Engineer: The target is a globin from the Terrabacteria group: MEQTLYDQVGGEPFFEKLVAAFYVAIEQDELLRPMYPEDLEDSKRTMVLFLSQYWGGPTTYMQERGHPRLRMRHAPFRITKMARDHWMIAMSSALESVRSELTVDQFEEMTAYFEMAAHQMRNV

The starting nanobody, numbered sequentially like the target, is: QVQLQESGGGLVQAGGSLRLSCKASGITLRFADVTWYRQAPGKERELVALILPDGGTNTVDSVKGRFTISRDNVQNTVYLEMNNLKPEDTAVYYCNADLIFFGLEYWGQGTQVTVSS

Structure prediction before any mutation:
Amino acid sequence: MEQTLYDQVGGEPFFEKLVAAFYVAIEQDELLRPMYPEDLEDSKRTMVLFLSQYWGGPTTYMQERGHPRLRMRHAPFRITKMARDHWMIAMSSALESVRSELTVDQFEEMTAYFEMAAHQMRNV
Amino acid sequence: QVQLQESGGGLVQAGGSLRLSCKASGITLRFADVTWYRQAPGKERELVALILPDGGTNTVDSVKGRFTISRDNVQNTVYLEMNNLKPEDTAVYYCNADLIFFGLEYWGQGTQVTVSS
């Protein structure tokens, strides 16, 4: 009998805390902030739903993606090495802020996922 | 420069098939939400199908069973296989890649699909 990581870390409230802390760091980062929309609430919710589903939670993200997004942003920005590095600093800060809610193995798994994702999203 | 390049559109008779391709350069599609949209003249753009980084897919009811979305991470390409095409499928089809973690979204230029009766 095996719980998903989503259940183990406390479900959606955990991801809400993580994402909130992440976006606080984004708002303060002069390199990253311009890449994101002016209103971050939709971005935060989207990320909470995606991460929840990715780690075994509800499929709300997929259900809502079945409808056109009302807010679309033209994306002229490249994802540079510097942007990726700043992104990982922001995410690492967010993970540290919730570290007491994670076992060592859970912390390492989540860190490795975000490092891999950020690394793979670099412009080639 | 980041680019999404659609191809595979064209003129086809009703009942026929086409496969659209969306090839990316400058980003990898493995960690993007990739969505096919379509827009007929004078109509609003509508979502057709999407594929998520975890491989999950969804298609809208009007094309369910006829259209299939897939991704080839080695080719950095997303496909839309369209079968049993109908005149109402006539539209410009656009590929969209959404990098949720960076708040960035990219669009292709579109490829025309015309289904004659």
């Amino acid at each position: 009998m095996e719980q998903t990581l989503y259940d183990q870390v406390g479900g959606e409230p955990f991801f809400e805390k993580l994402v909130a802390a992440f976006y606080v760091a984004i708002e303060q980062d002069e390199l990253l902030r311009p890449m994101y929309p002016e209103d971050l609430e939709d971005s935060k919710r989207t990320m909470v739903l995606f991460l929840s589903q990715y780690w075994g939670g509800p499929t709300t993200y997929m259900q809502e993606r079945g409808h056109p997004r009302l807010r679309m942003r033209h994306a002229p920005f490249r994802i540079t090495k510097m942007a990726r590095d700043h992104w990982m600093i922001a995410m690492s800060s967010a993970l540290e802020s919730v570290r007491s809610e994670l076992t060592v193995d859970q912390f390492e798994e989540m860190t490795a996922y975000f490092e891999m994702a950020a690394h793979q999203m670099r412009n080639v | 420069q980041v680019q999404l390049q659609e191809s595979g559109g064209g003129l086809v008779q009703a009942g026929g098939s086409l496969r659209l391709s969306c090839k990316a350069s400058g980003i990898t599609l493995r960690f993007a939400d990739v969505t096919w949209y379509r827009q007929a003249p004078g109509k609003e753009r509508e979502l057709v199908a999407l594929i998520l980084p975890d491989g999950g897919t969804n298609t809208v009811d009007s094309v369910k069973g006829r259209f299939t979305i897939s991704r080839d991470n080695v080719q950095n390409t997303v496909y839309l296989e369209m079968n049993n095409l109908k005149p109402e499928d006539t539209a410009v089809y656009y590929c969209n890649a959404d990098l949720i973690f960076f708040g960035l979204e990219y669009w292709g230029q579109g490829t025309q699909v015309t289904v004659s009766s």

Analyst: All structures and outcomes here are computed, with each verdict resting on a predicted interface score rather than an experiment.

Engineer: What happens with T57R in the binder's CDR2 and F102L in CDR3?

Analyst: The mutant is predicted to bind more weakly, so the start remains the baseline. Position 57 only grazes target M62 either way. F102 lies against target M35, I79, W87 and M121, while leucine keeps just the last two. Reduced hydrophobic contact may be responsible, but the pairing leaves that open.

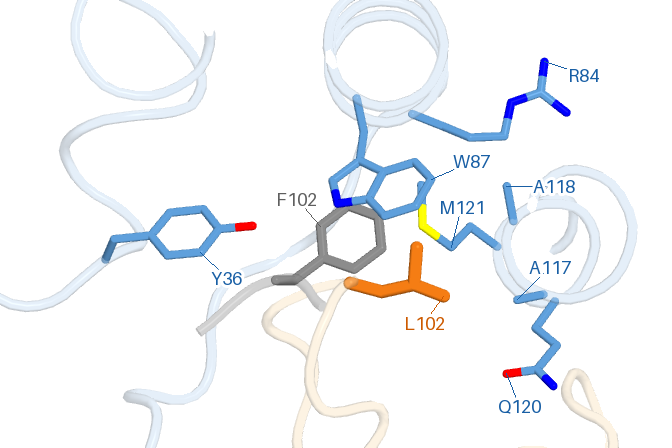
F102L is shown near target W87 and M121, with the old side chain gray, the new one orange and target residues blue. The close-ups each come from a single predicted structure, whose polar contacts are dashed; the discussion ignores those that don't recur across predictions.

Engineer: And V34T, in CDR1?

Analyst: It scores about level, and the baseline stands. Neither valine nor the similarly shaped threonine touches the target consistently, which may be why the added hydroxyl matters little.

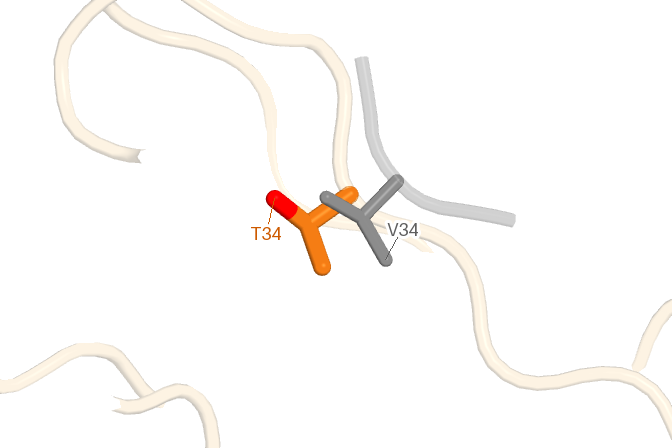
V34T is shown with no target residue close enough to draw.

Engineer: What about D54Y in CDR2?

Analyst: No real change is predicted, so aspartate stays. It only brushes target Q53 and Y54, whereas tyrosine rests against target F50, Q53, Y54 and Y61 and adds backbone hydrogen bonds. However, binder T35 loses its hydrogen bond to target R65, and binder L50 and N58 leave target M62, perhaps cancelling the benefit.

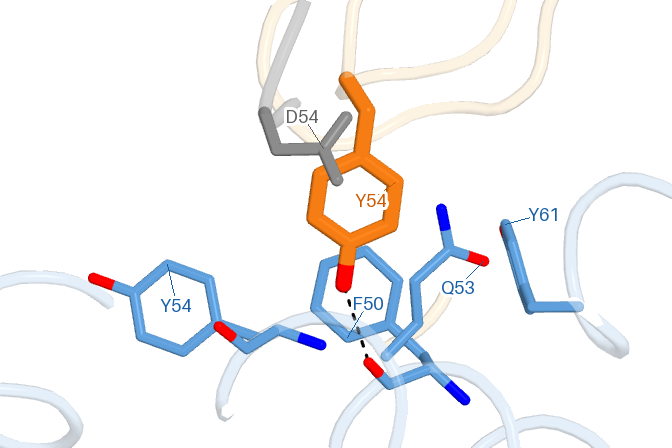
D54Y is shown with target F50, Q53, Y54 and Y61.

Engineer: How does G103K in CDR3 fare?

Analyst: It is a predicted gain and becomes the baseline. Glycine hardly reaches the target, while lysine lies along the target loop at Y36 and P37. Binder T28 also picks up target Q120, and binder F31 reaches target Y113. The new side chain may help seat both binder loops.

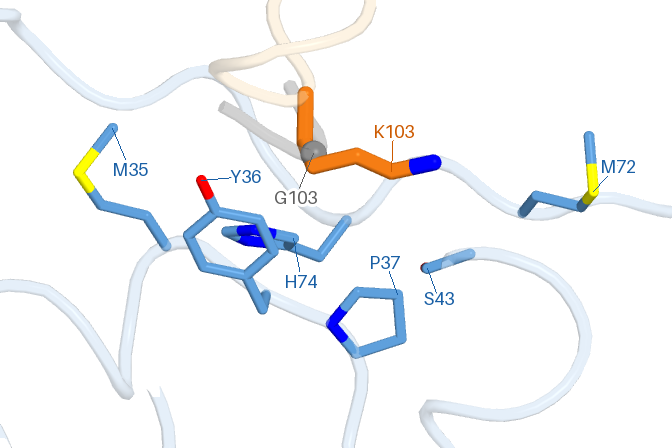
G103K is shown with target M35, Y36, P37 and S43.

Engineer: Suppose CDR3 takes I100V and F101L together.

Analyst: That mutant is superior by the score, and both changes carry forward. Valine keeps target F50 but gives up T46 and Y61. Leucine retains the hydrophobic pocket of target M47, F50, L51, W87, Y113 and F114, losing A117 and a backbone hydrogen bond to Y36. Binder K103 now hydrogen bonds to target S43. Smaller side chains may let the loop settle better, though neither change can be credited alone.

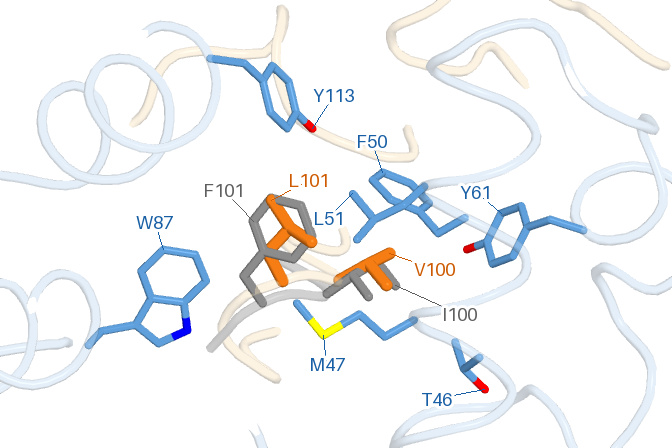
I100V and F101L are shown with target M47, F50, L51 and W87.

Engineer: What does D54N do in CDR2?

Analyst: It is expected to reduce affinity and is dropped. Both residues touch target Y54, but aspartate's hydrogen bond to target Q53 gives way to one with that residue's backbone. Binder D33 also loses packing against target R65, while binder D98 gains a salt bridge to it. These mixed shifts don't clearly explain the result.

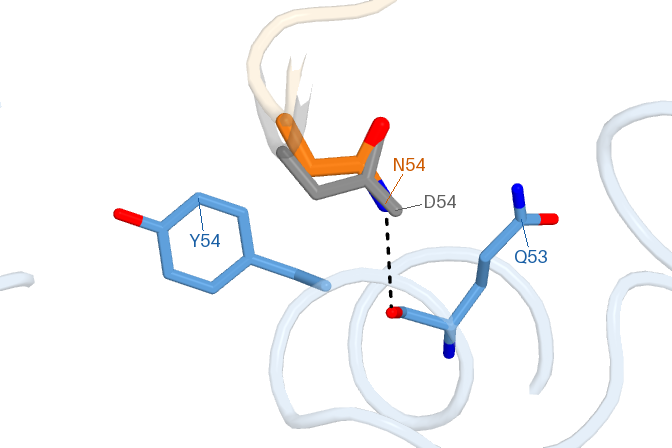
D54N is shown beside target Q53 and Y54.

Engineer: And N58D, in the same loop?

Analyst: Predicted binding is essentially unchanged, so the baseline holds. Both side chains lean on target M62, a contact that seems indifferent to the charge. A new salt bridge from binder E105 to target R71 brings no net advantage.

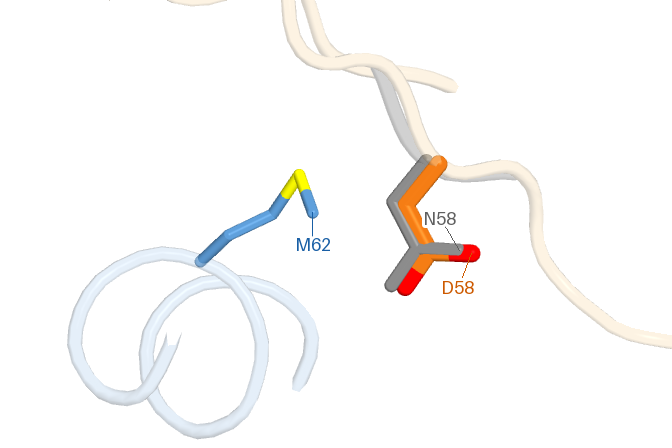
N58D is shown next to target M62.

Engineer: What comes of L52I in CDR2 with F102R in CDR3?

Analyst: A large predicted loss, and neither is kept. Isoleucine preserves leucine's contacts with target Y61 and M62. Arginine trades phenylalanine's packing on target A117 and A118 for contact with R84 and a hydrogen bond to the A118 backbone, still touching W87. Binder L101 loses target W87. A positive charge in a largely nonpolar patch beside another arginine is a plausible cause, though it isn't isolated.

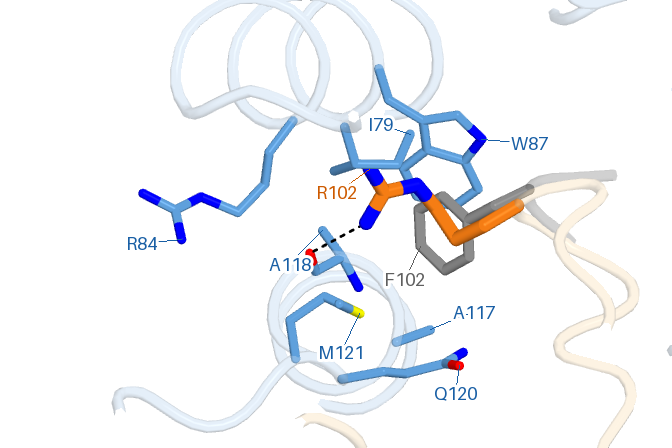
F102R is shown with target R84, W87, A117 and A118.

Engineer: How about F31N in CDR1 with F102M in CDR3?

Analyst: This mutant is predicted to bind far more weakly, leaving the baseline in place. F31 covers target Y113, M116, A117 and Q120, but asparagine reaches only Q120. Methionine keeps target W87 and exchanges A117 and A118 for M121. Losing both rings probably removes useful nonpolar contact, in shares that can't be separated.

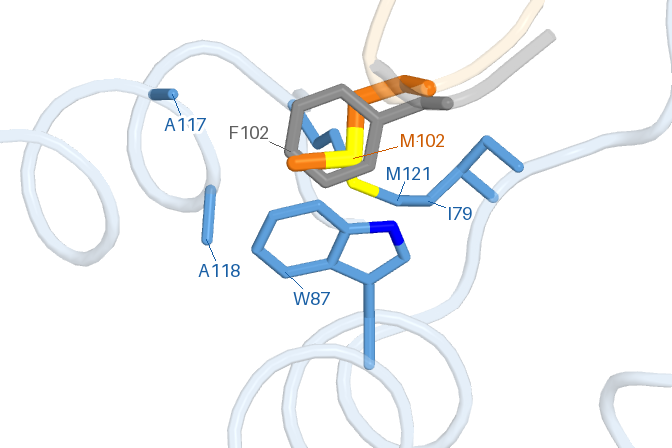
F102M is shown with target W87, A117, A118 and M121.

Engineer: What of R30S in CDR1 with L52D in CDR2?

Analyst: The pair is far inferior by the score and is discarded. R30 only skims target M116, while L52 sits against target Y61 and M62. The mutant has no reliable predicted placement, so its contacts are unknown. Burying a carboxylate where leucine sat could be costly, but R30S may contribute too.

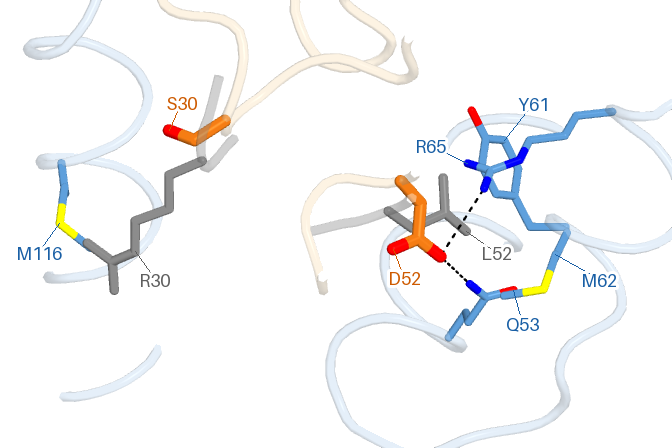
R30S and L52D are shown with target Y61, M62 and M116.

Engineer: Back in CDR3, what does K103L give?

Analyst: The prediction is roughly neutral, and lysine remains. Leucine keeps target Y36, loses the hydrogen bond to S43 and adds contact with M72. Since both fare alike and lysine beat glycine, having a side chain against Y36 seems to matter more than its charge.

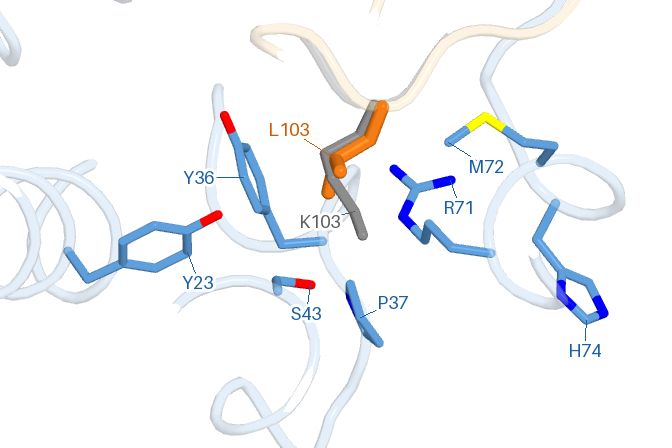
K103L is shown with target Y36, S43 and M72.

Engineer: And F102N alone, in that loop?

Analyst: It is predicted to destabilize the complex, so phenylalanine stays. Asparagine touches only target M121, abandoning W87, A117 and A118, and binder L101 also slips off target W87. A small polar amide seems poorly suited to this nonpolar surface.

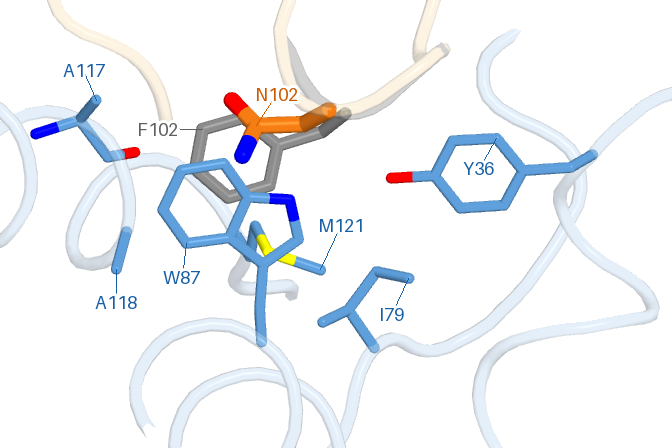
F102N is shown with target W87, A117, A118 and M121.

Engineer: What if T28L in CDR1 accompanies D54N in CDR2?

Analyst: The mutant roughly ties with the baseline and isn't adopted. Residue 28 still contacts target Q120 and adds a backbone hydrogen bond to it. Asparagine keeps target Y54 but loses the hydrogen bond to Q53. Since D54N alone is a predicted loss, the two changes may offset each other.

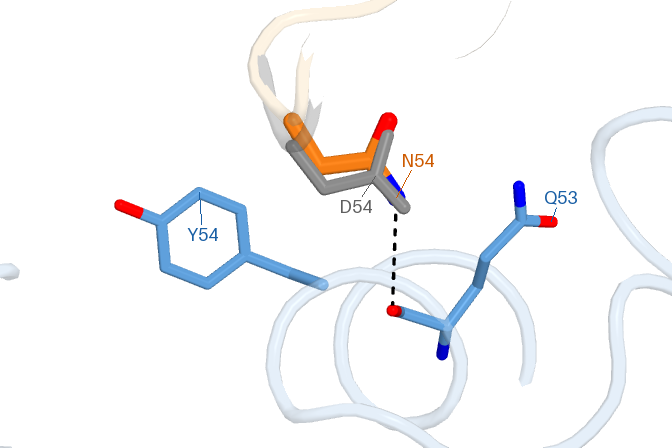
D54N is shown with target Q53 and Y54.

Engineer: How does CDR3 take F102V?

Analyst: Expected affinity hardly moves, and the baseline is retained. Valine keeps target W87 and swaps A117 and A118 for M121, while binder D98 and E105 gain salt bridges to target R71. So the ring appears dispensable. Leucine and methionine touch the same two target residues in mutants that fare worse, but those carry second changes and different surrounding contacts.

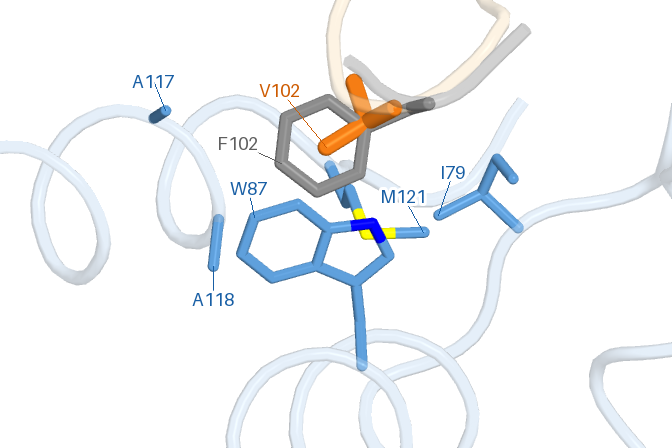
F102V is shown with target W87, A117, A118 and M121.

Engineer: And L104I, further along CDR3?

Analyst: It makes little predicted difference, so leucine stays. Both isomers rest on target I79, which apparently accepts either branching pattern. Binder L101 regains its backbone hydrogen bond to target Y36 without evident benefit.

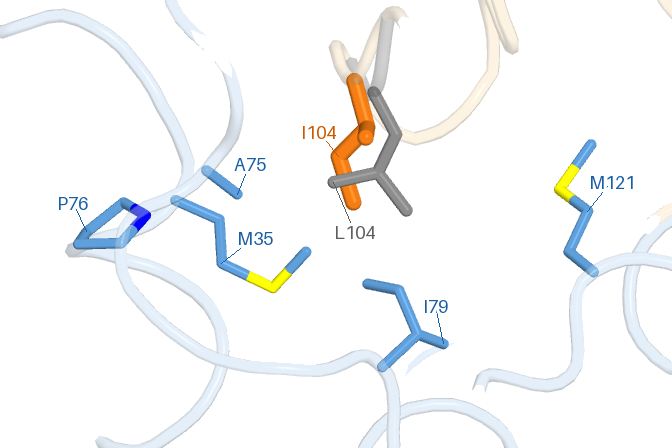
L104I is shown with target I79 and M121.

Engineer: What does T28L in CDR1 do by itself?

Analyst: It is expected to enhance affinity and joins the baseline. Like threonine, leucine contacts target Q120, but it also gains a backbone hydrogen bond there, and binder D54 now packs against target Q53. Leucine may position the main chain better. This supports the idea that D54N masks its benefit when they are paired.

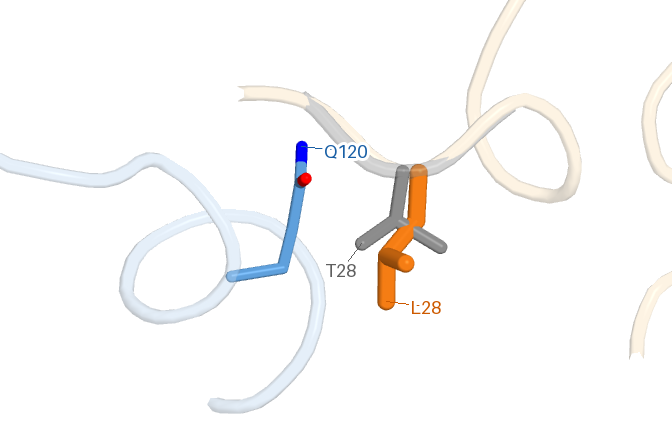
T28L is shown beside target Q120.

Engineer: And F31E, in the same loop?

Analyst: That is a predicted loss, and phenylalanine is kept. Of target Y113, M116, A117 and Q120, glutamate retains only A117, and binder L28 loses its hydrogen bond to target Q120. As the F31N mutant also hints, this helix face appears to prefer a broad nonpolar side chain.

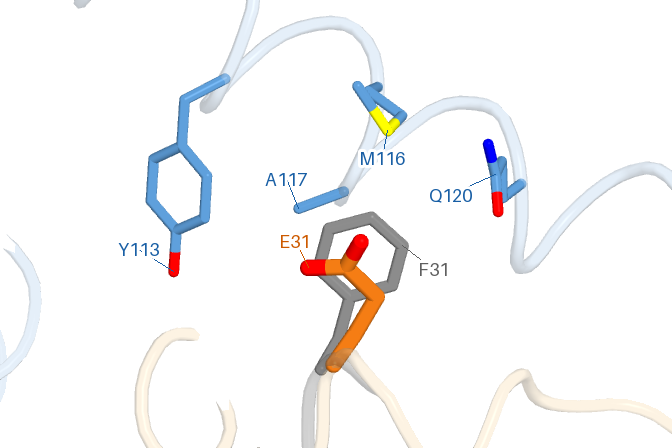
F31E is shown with target Y113, M116, A117 and Q120.

Engineer: Which design is best overall?

Analyst: The one carrying T28L, I100V, F101L and G103K, which is predicted to bind far more tightly than the start, with a confidently modelled interface: QVQLQESGGGLVQAGGSLRLSCKASGILLRFADVTWYRQAPGKERELVALILPDGGTNTVDSVKGRFTISRDNVQNTVYLEMNNLKPEDTAVYYCNADLVLFKLEYWGQGTQVTVSS

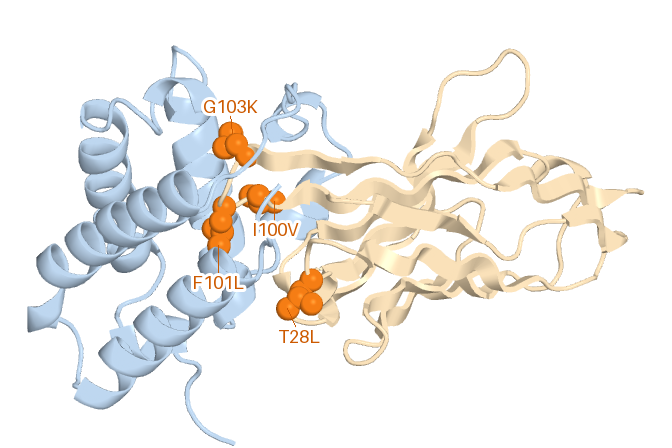
The final complex is shown with the target pale blue, the binder pale orange and the changed side chains as orange spheres.

Engineer: What does this target want from a binder?

Analyst: The predictions favor a hydrophobic CDR3 tip: leucine at 101 in the target pocket around F50 and W87, valine at 100, phenylalanine or valine at 102, and leucine or isoleucine at 104 against target I79. Position 103 suits lysine or leucine against target Y36. In CDR1, they favor F31 on the target helix from Y113 to Q120, and L28 beside target Q120.

Binder D33, T35 and Y37 supply polar contacts to target R65, and binder L52 covers target Y61 and M62, though none is varied alone. The predictions argue against glutamate at 31 and asparagine at 54 or 102. Paired changes also suggest avoiding asparagine at 31, aspartate at 52 and arginine at 102.